# Mutating a minibinder against Cas2

The surface this binder covers on Cas2, a bacterial CRISPR-associated endoribonuclease, has two adjoining parts: a largely hydrophobic patch formed by a β-sheet and a neighboring helix, and an exposed strand edge flanked by another helix. The 70-residue minibinder lays its helices over the patch and pairs its first strand with the edge. All structures and outcomes here are computed rather than measured, so real binding may differ.

Target sequence: MINNSIDIMRMIVFFDLPTITVKNKRDYVRFRKFLIKDGFDMIQWSVYCRIIAGKDSEESHFKRIKDNLPPEGSVRCLTVTEKQYASIEILVGKPKRQEIKVGGTQLLLF

Starting binder: MDEILEKLSSIAEYLEAVIEVLKKDGDGASFRVVNKGGEESELSREEAIEALREFLESVLKKMEEERRKQ

Modelled complex:
């Protein structure tokens, strides 16, 4: 890893698509497949995340998401720093919190 | 039928964590929305928090509806 500053960020996609009709279900599957092909991984149901190497990459991914979104759907894209993403993971409280309640974060500071 | 409630609860917990992080340390984050019909917008930090709260409220409402079915 180069020690020069590289702006690594995380793009978190929250999408909301209906799944009532057969067409809705097909559109849902197609959009999910698009996200996976575009390098996103599922965090939660309808919440996907990708590492973004710089802000230009954010714009490219957002444009492709917009172009692939079914007409009855909406999407919310949040891009955060690695520090913010790590803070989110701590608050969700999975495996790392189990080992160190709050001290894990404090240990990282010291 | 706990699977649907568990999935909704996981989304709600994730949204709560995201909102808390943005309130506490939201510098450098960006938030963009594509609405029905394809209109896009970029939201300020405060607008993004409110939009996420609205989404959280929607999830909580779905959870309440699922509880009534059970």
């Amino acid at each position: 890893m180069i020690n020069n500053s590289i702006d690594i960020m995380r793009m978190i996609v929250f999408f909301d698509l209906p799944t009532i009709t057969v067409k809705n279900k097909r559109d849902y599957v197609r959009f999910r497949k698009f996200l996976i092909k575009d390098g996103f991984d599922m965090i939660q149901w309808s919440v996907y995340c990708r590492i973004i190497a710089g802000k230009d990459s954010e714009e490219s991914h957002f444009k492709r998401i917009k172009d692939n979104l079914p007409p009855e759907g909406s999407v919310r894209c949040l891009t955060v720093t690695e520090k913010q993403y790590a803070s989110i993971e701590i608050l969700v409280g999975k495996p790392k919190r189990q080992e160190i309640k709050v001290g894990g974060t404090q240990l990282l500071l010291f | 039928m706990d699977e649907i409630l568990e999935k909704l609860s996981s989304i709600a917990e994730y949204l709560e964590a995201v909102i808390e992080v943005l309130k506490k340390d939201g510098d450098g984050a960006s938030f963009r929305v594509v609405n029905k019909g394809g209109e896009e917008s970029e939201l300020s930090r405060e607008e993004a928090i409110e939009a996420l709260r609205e989404f959280l409220e929607s999830v909580l409402k779905k959870m309440e509806e699922e509880r009534r079915k059970q």

At the outset, the binder's first helix runs from target W45 past F14 to I88 and L91. Binder S30, R32 and V34 make backbone hydrogen bonds with target T79, C77 and V75, while the second helix reaches target F14 and R76. Each round mutates the reference, meaning the best design so far, and is judged against it.

## Round 1: R32→F

R32→F registers as a probable draw with the starting design in predicted affinity. On the binder's first strand, the arginine forms a salt bridge with target E59 and leans against F62. Phenylalanine gives up the bridge but keeps both the F62 contact and the backbone bond to target C77, while a salt bridge appears between binder E13 and target K96. The charge at position 32 seems dispensable, and the reference stays as it is.

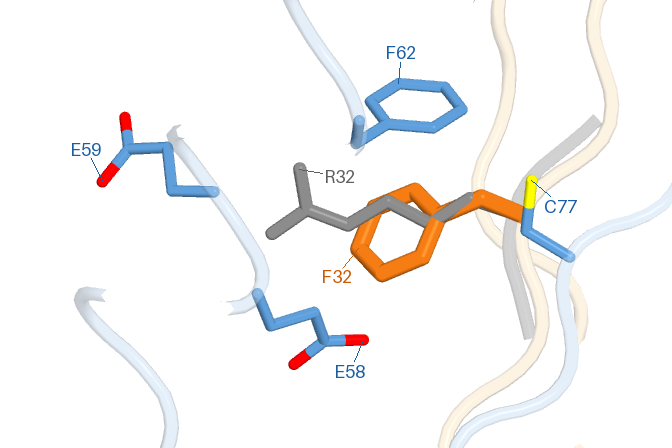
R32→F, with the old side chain in gray, the new one in orange, and target E58, E59, F62 and C77 in blue. In every panel, a dashed line is a polar contact in that particular model; the text follows the consensus of the predictions, so the two can differ.

## Round 2: S9→A

With S9→A, modelled engagement of the target is comparable to the reference. This position in the first helix makes no consistent contact with Cas2 as either residue. Alanine generally suits a helix better than serine, but no benefit shows here, and the serine stays.

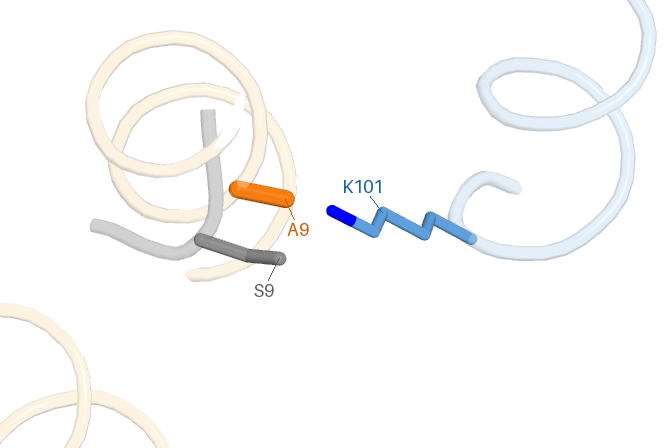
S9→A, shown with target K101.

## Round 3: D27→E

Given D27→E, binding is expected to be essentially unaltered. The residue sits in the loop after the first helix and hydrogen bonds to target Q84 through its backbone. Glutamate does the same, so side-chain length presumably matters little. The mutation is not kept.

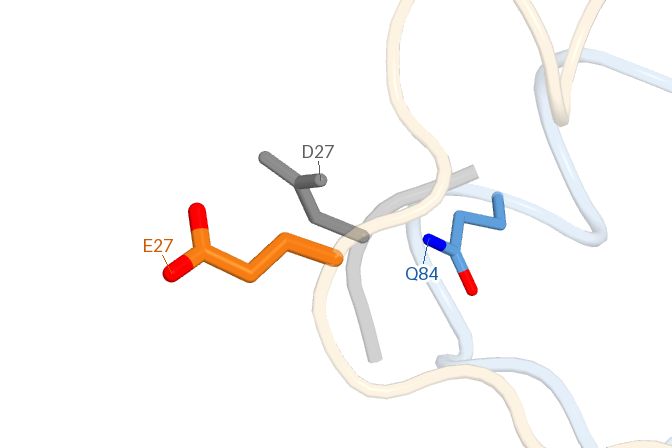
D27→E beside target Q84.

## Round 4: F31→I

The predicted grip of the F31→I variant loosens. From the first strand, phenylalanine lies against both R76 and L78 of the target, whereas isoleucine reaches only L78. Nearby, binder S30 loses its hydrogen bond to target E58, and binder V34 and K36 lose their packing with target V75 and E72.

New contacts, including binder V33 against target R76 and a salt bridge from binder K62 to target D16, do not compensate. A shorter, β-branched side chain probably fills this space poorly and unsettles the strand. The reference keeps F31.

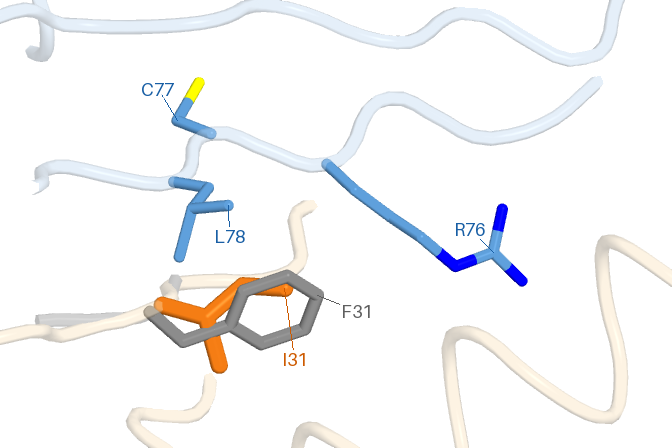
F31→I with target R76, C77 and L78.

## Round 5: I11→T

As far as predicted binding goes, I11→T is beneficial. Isoleucine in the first helix rests against target W45; threonine, smaller and carrying a hydroxyl, hydrogen bonds to that residue's backbone instead. Binder I4 and L8 now close around the tryptophan, and binder V18 meets target F14.

The likely explanation is that a directional polar bond seats the helix better while its neighbors take over the hydrophobic packing. This variant becomes the reference, and T11 is carried forward.

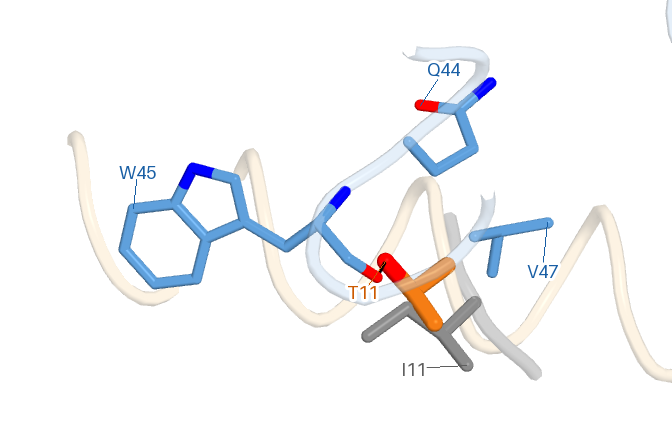
I11→T with target Q44, W45 and V47.

## Round 6: S44→T

For S44→T, the computed verdict is neutral against the new reference. Binder position 44 lies in a loop away from the target, and neither residue makes a lasting contact. The added methyl has nothing on Cas2 to touch, and the mutation is dropped.

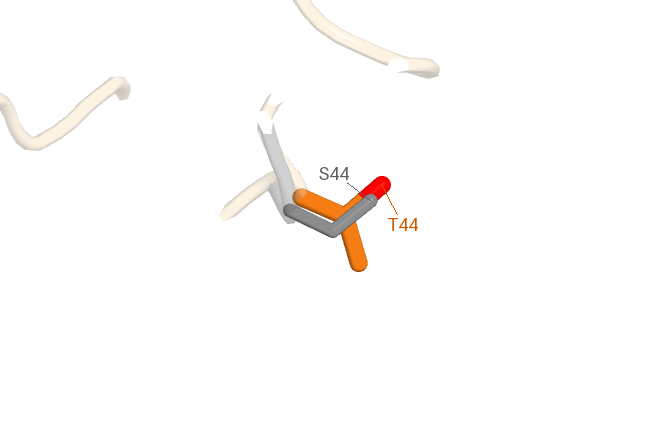
S44→T, with no target residue near enough to draw.

## Round 7: S30→T

S30→T comes out as making little difference to predicted affinity. The serine, in the first strand, hydrogen bonds to target E58 and pairs its backbone with target T79. Threonine also has a hydroxyl and preserves both interactions, which plausibly explains the tie. The reference retains serine.

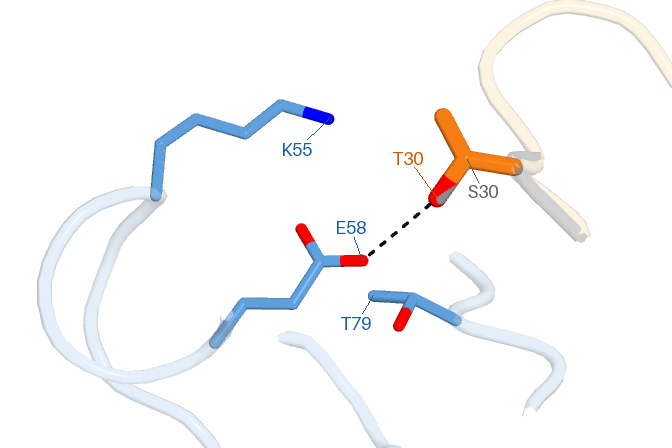
S30→T among target K55, E58 and T79.

## Round 8: V33→L

V33→L leaves modelled engagement about level with the reference. Both side chains at this strand position only graze target V75 and R76, so the extra carbon apparently finds little to do. The backbone of binder A51 gains a hydrogen bond to target R76 without evident benefit, and valine stays.

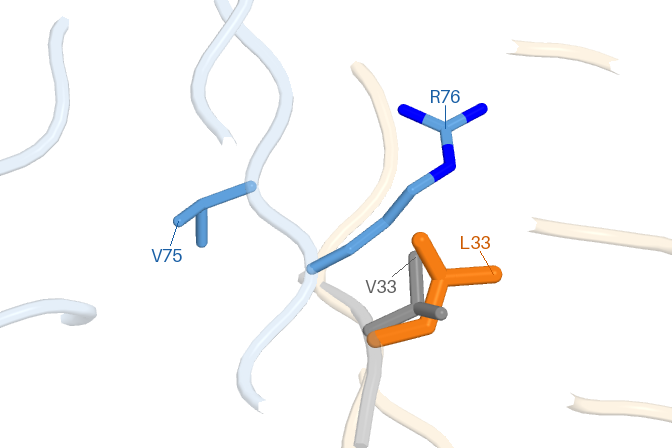
V33→L next to target V75 and R76.

## Round 9: L22→E

Given L22→E, binding is expected to be greatly diminished. The leucine, late in the first helix, makes hydrophobic contact with target L78. With glutamate, the binder cannot be placed reliably on Cas2, so there are no new contacts to interpret. A reasonable inference is that burying a carboxylate in this nonpolar spot costs enough to disrupt the whole arrangement. The reference keeps L22.

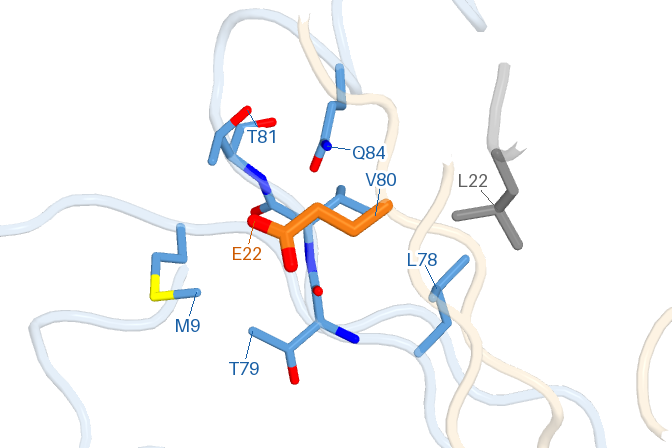
L22→E, with the variant laid onto the earlier design's pose, near target M9, L78, T79, V80, T81 and Q84.

## Round 10: K36→D

The predicted hold of the K36→D variant neither tightens nor loosens. In the loop after the first strand, lysine lies against target E72. Aspartate trades this for hydrogen bonds to the backbone of target G73, made through both its own backbone and its side chain. The two arrangements seem roughly equivalent despite the reversed charge, and lysine remains.

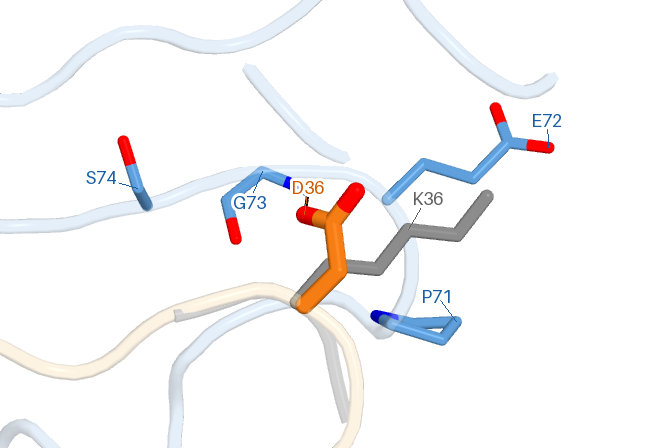
K36→D alongside target P71, E72, G73 and S74.

## Round 11: S10→Q

In terms of predicted binding, S10→Q is neutral. Serine at this first-helix position only brushes target Q44, and glutamine does no more despite its longer reach. Although it adjoins binder T11, the position appears peripheral, and the mutation is not adopted.

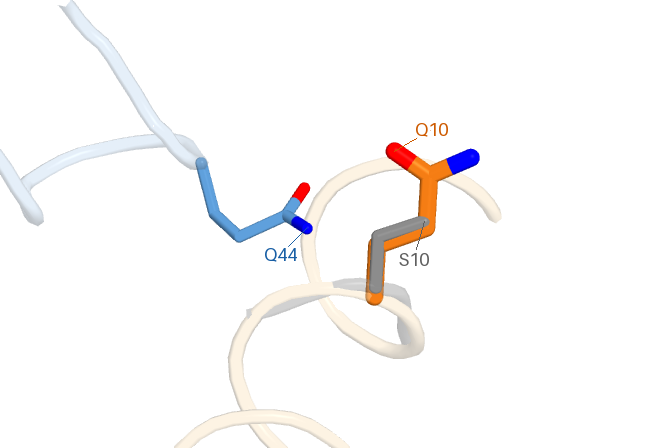
S10→Q near target Q44.

## Round 12: V34→I

On V34→I, the modelled verdict is a tie. Valine projects from the first strand into a pocket lined by target F62, K66, L69 and V75, and its backbone pairs with V75. Isoleucine keeps all this and also reaches target I65, with backbone hydrogen bonds gained from binder G37 to target P71 and binder A51 to target R76. Valine may already bury enough of the pocket, and it stays.

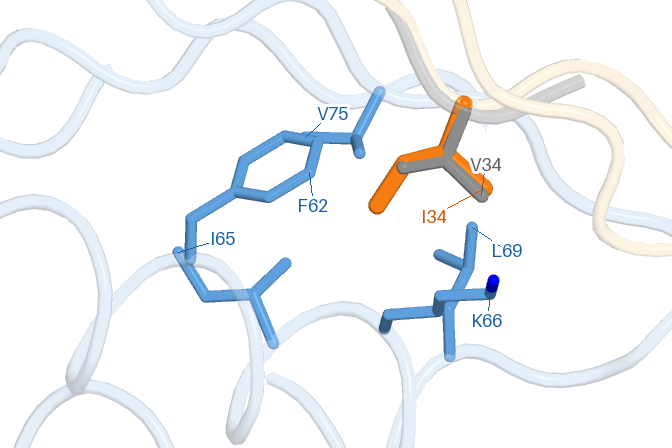
V34→I with target F62, I65, K66, L69 and V75.

## Round 13: V34→L

V34→L likewise registers no clear change in predicted affinity. Leucine reaches target I65 and loses side-chain contact with target V75, although the backbone pairing survives. Binder R32 also picks up a salt bridge with target E58. The pocket seems to accept several aliphatic shapes about equally, and the reference is unchanged.

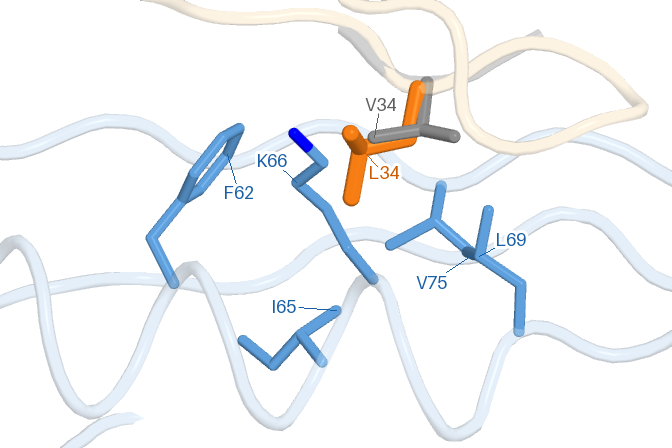
V34→L amid target F62, I65, K66, L69 and V75.

## Round 14: R32→G

With R32→G, modelled engagement falls below the reference. Glycine keeps the backbone bond to target C77 but loses both the salt bridge to target E59 and the contact with target F62. The bond from binder A51 to target R76 appears again without rescuing it.

Since phenylalanine also lacks the bridge and is tolerated, the cost more likely comes from uncovering F62, from glycine's flexibility in a strand, or both. Arginine is retained.

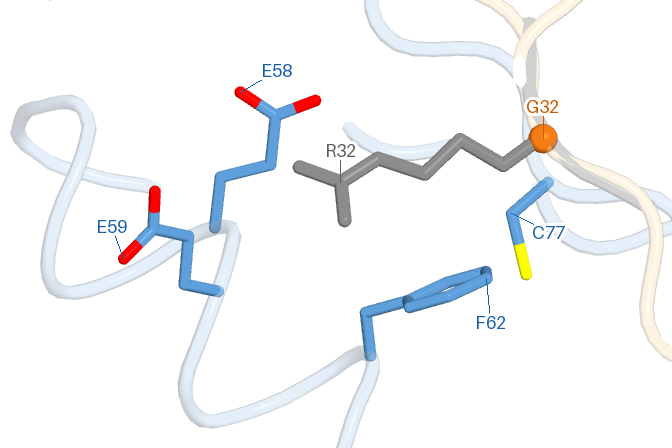
R32→G with target E58, E59, F62 and C77.

## Round 15: V33→I

Given V33→I, binding is expected to stay much the same. Isoleucine settles against target R76, which valine only skims, and it retains the β-branching that suits a strand. The closer contact brings no discernible advantage, so the mutation is not carried forward.

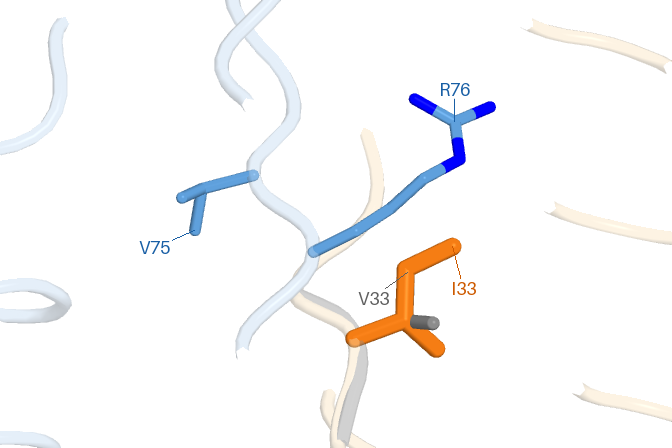
V33→I beside target V75 and R76.

## Round 16: E40→D

The E40→D variant is predicted to hold the target about as firmly as the reference does. From the second strand, glutamate touches target F62 and forms a salt bridge with target K66. Aspartate maintains both and also lies against that lysine. Either acid apparently spans the gap, and glutamate stays.

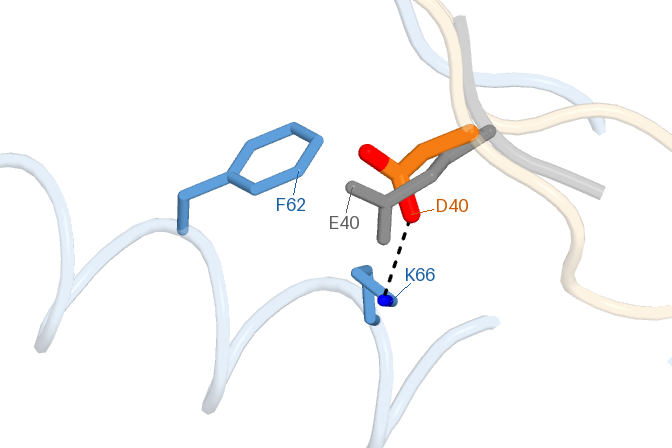
E40→D with target F62 and K66.

## Round 17: K7→F

As far as modelled binding goes, K7→F is neutral. Lysine in the first helix lies along target W45, and phenylalanine extends that contact to target Q44, V102 and Q106. Binder S10 and T11 gain hydrogen bonds to target Q44.

However, binder I4 leaves target W45 for L109, and binder V18 and F55 lose touch with target F14 and D16, respectively. The gains and losses may cancel, and the reference keeps K7.

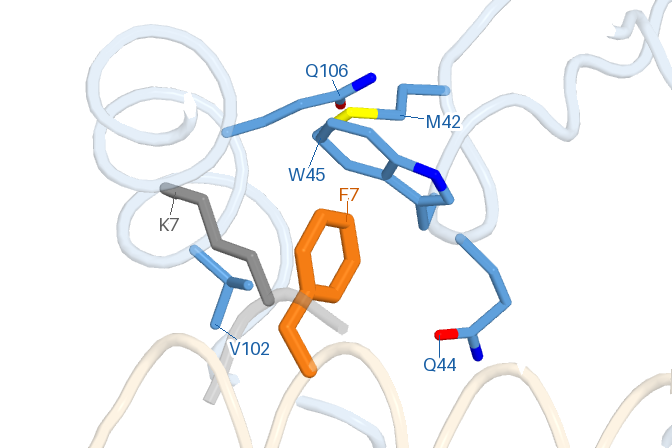
K7→F among target M42, Q44, W45, V102 and Q106.

## Round 18: F31→M

For F31→M, the predicted verdict on binding is favorable. Methionine contacts both R76 and L78 of the target, as phenylalanine does and isoleucine does not. Its long, flexible, unbranched side chain may fit between them more comfortably than a ring.

The backbone of binder A51 also bonds to target R76, but that bond accompanies neutral and unfavorable mutations too, so the contacts do not fully explain the gain. This variant becomes the reference.

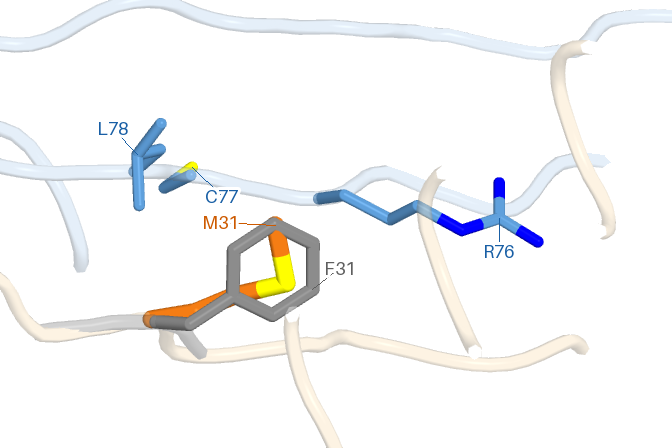
F31→M with target R76, C77 and L78.

## The design with I11→T and F31→M

The best design of the run carries I11→T and F31→M. It is predicted to bind far better than the starting design, and its interface is modelled with confidence.

Final binder: MDEILEKLSSTAEYLEAVIEVLKKDGDGASMRVVNKGGEESELSREEAIEALREFLESVLKKMEEERRKQ

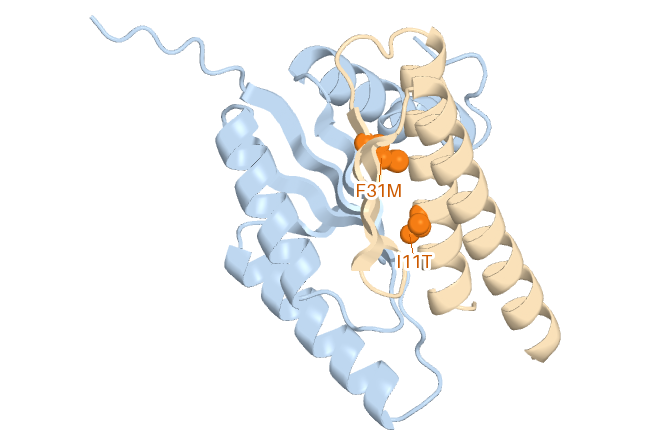
The whole final complex, with Cas2 in pale blue, the binder in pale orange, and the changed side chains T11 and M31 as orange spheres.

## What Cas2 wants from a binder

The predictions favor a helix that presents a hydrophobic face to target F14, L78 and I88, supplied here by binder Y14, L15, V18, V21 and L22. Of these, only position 22 is tested, and a negative charge there is the clearest thing to avoid. At binder position 11, they favor threonine bonding to the backbone of target W45, with positions 4, 7 and 8 surrounding the tryptophan.

Along the strand edge, the favored design pairs its backbone with target V75, C77 and T79. Binder position 31 does best with a hydrophobic side chain that reaches both target R76 and L78, with methionine ahead of phenylalanine and isoleucine behind. Position 32 appears to need a side chain large enough to cover target F62, whether charged or aromatic, so glycine is best avoided. Position 34 accepts valine, isoleucine or leucine.

The substitutions tried in the loops and at the rim leave predicted binding about where it is, and extra contacts alone are no assurance of a better design.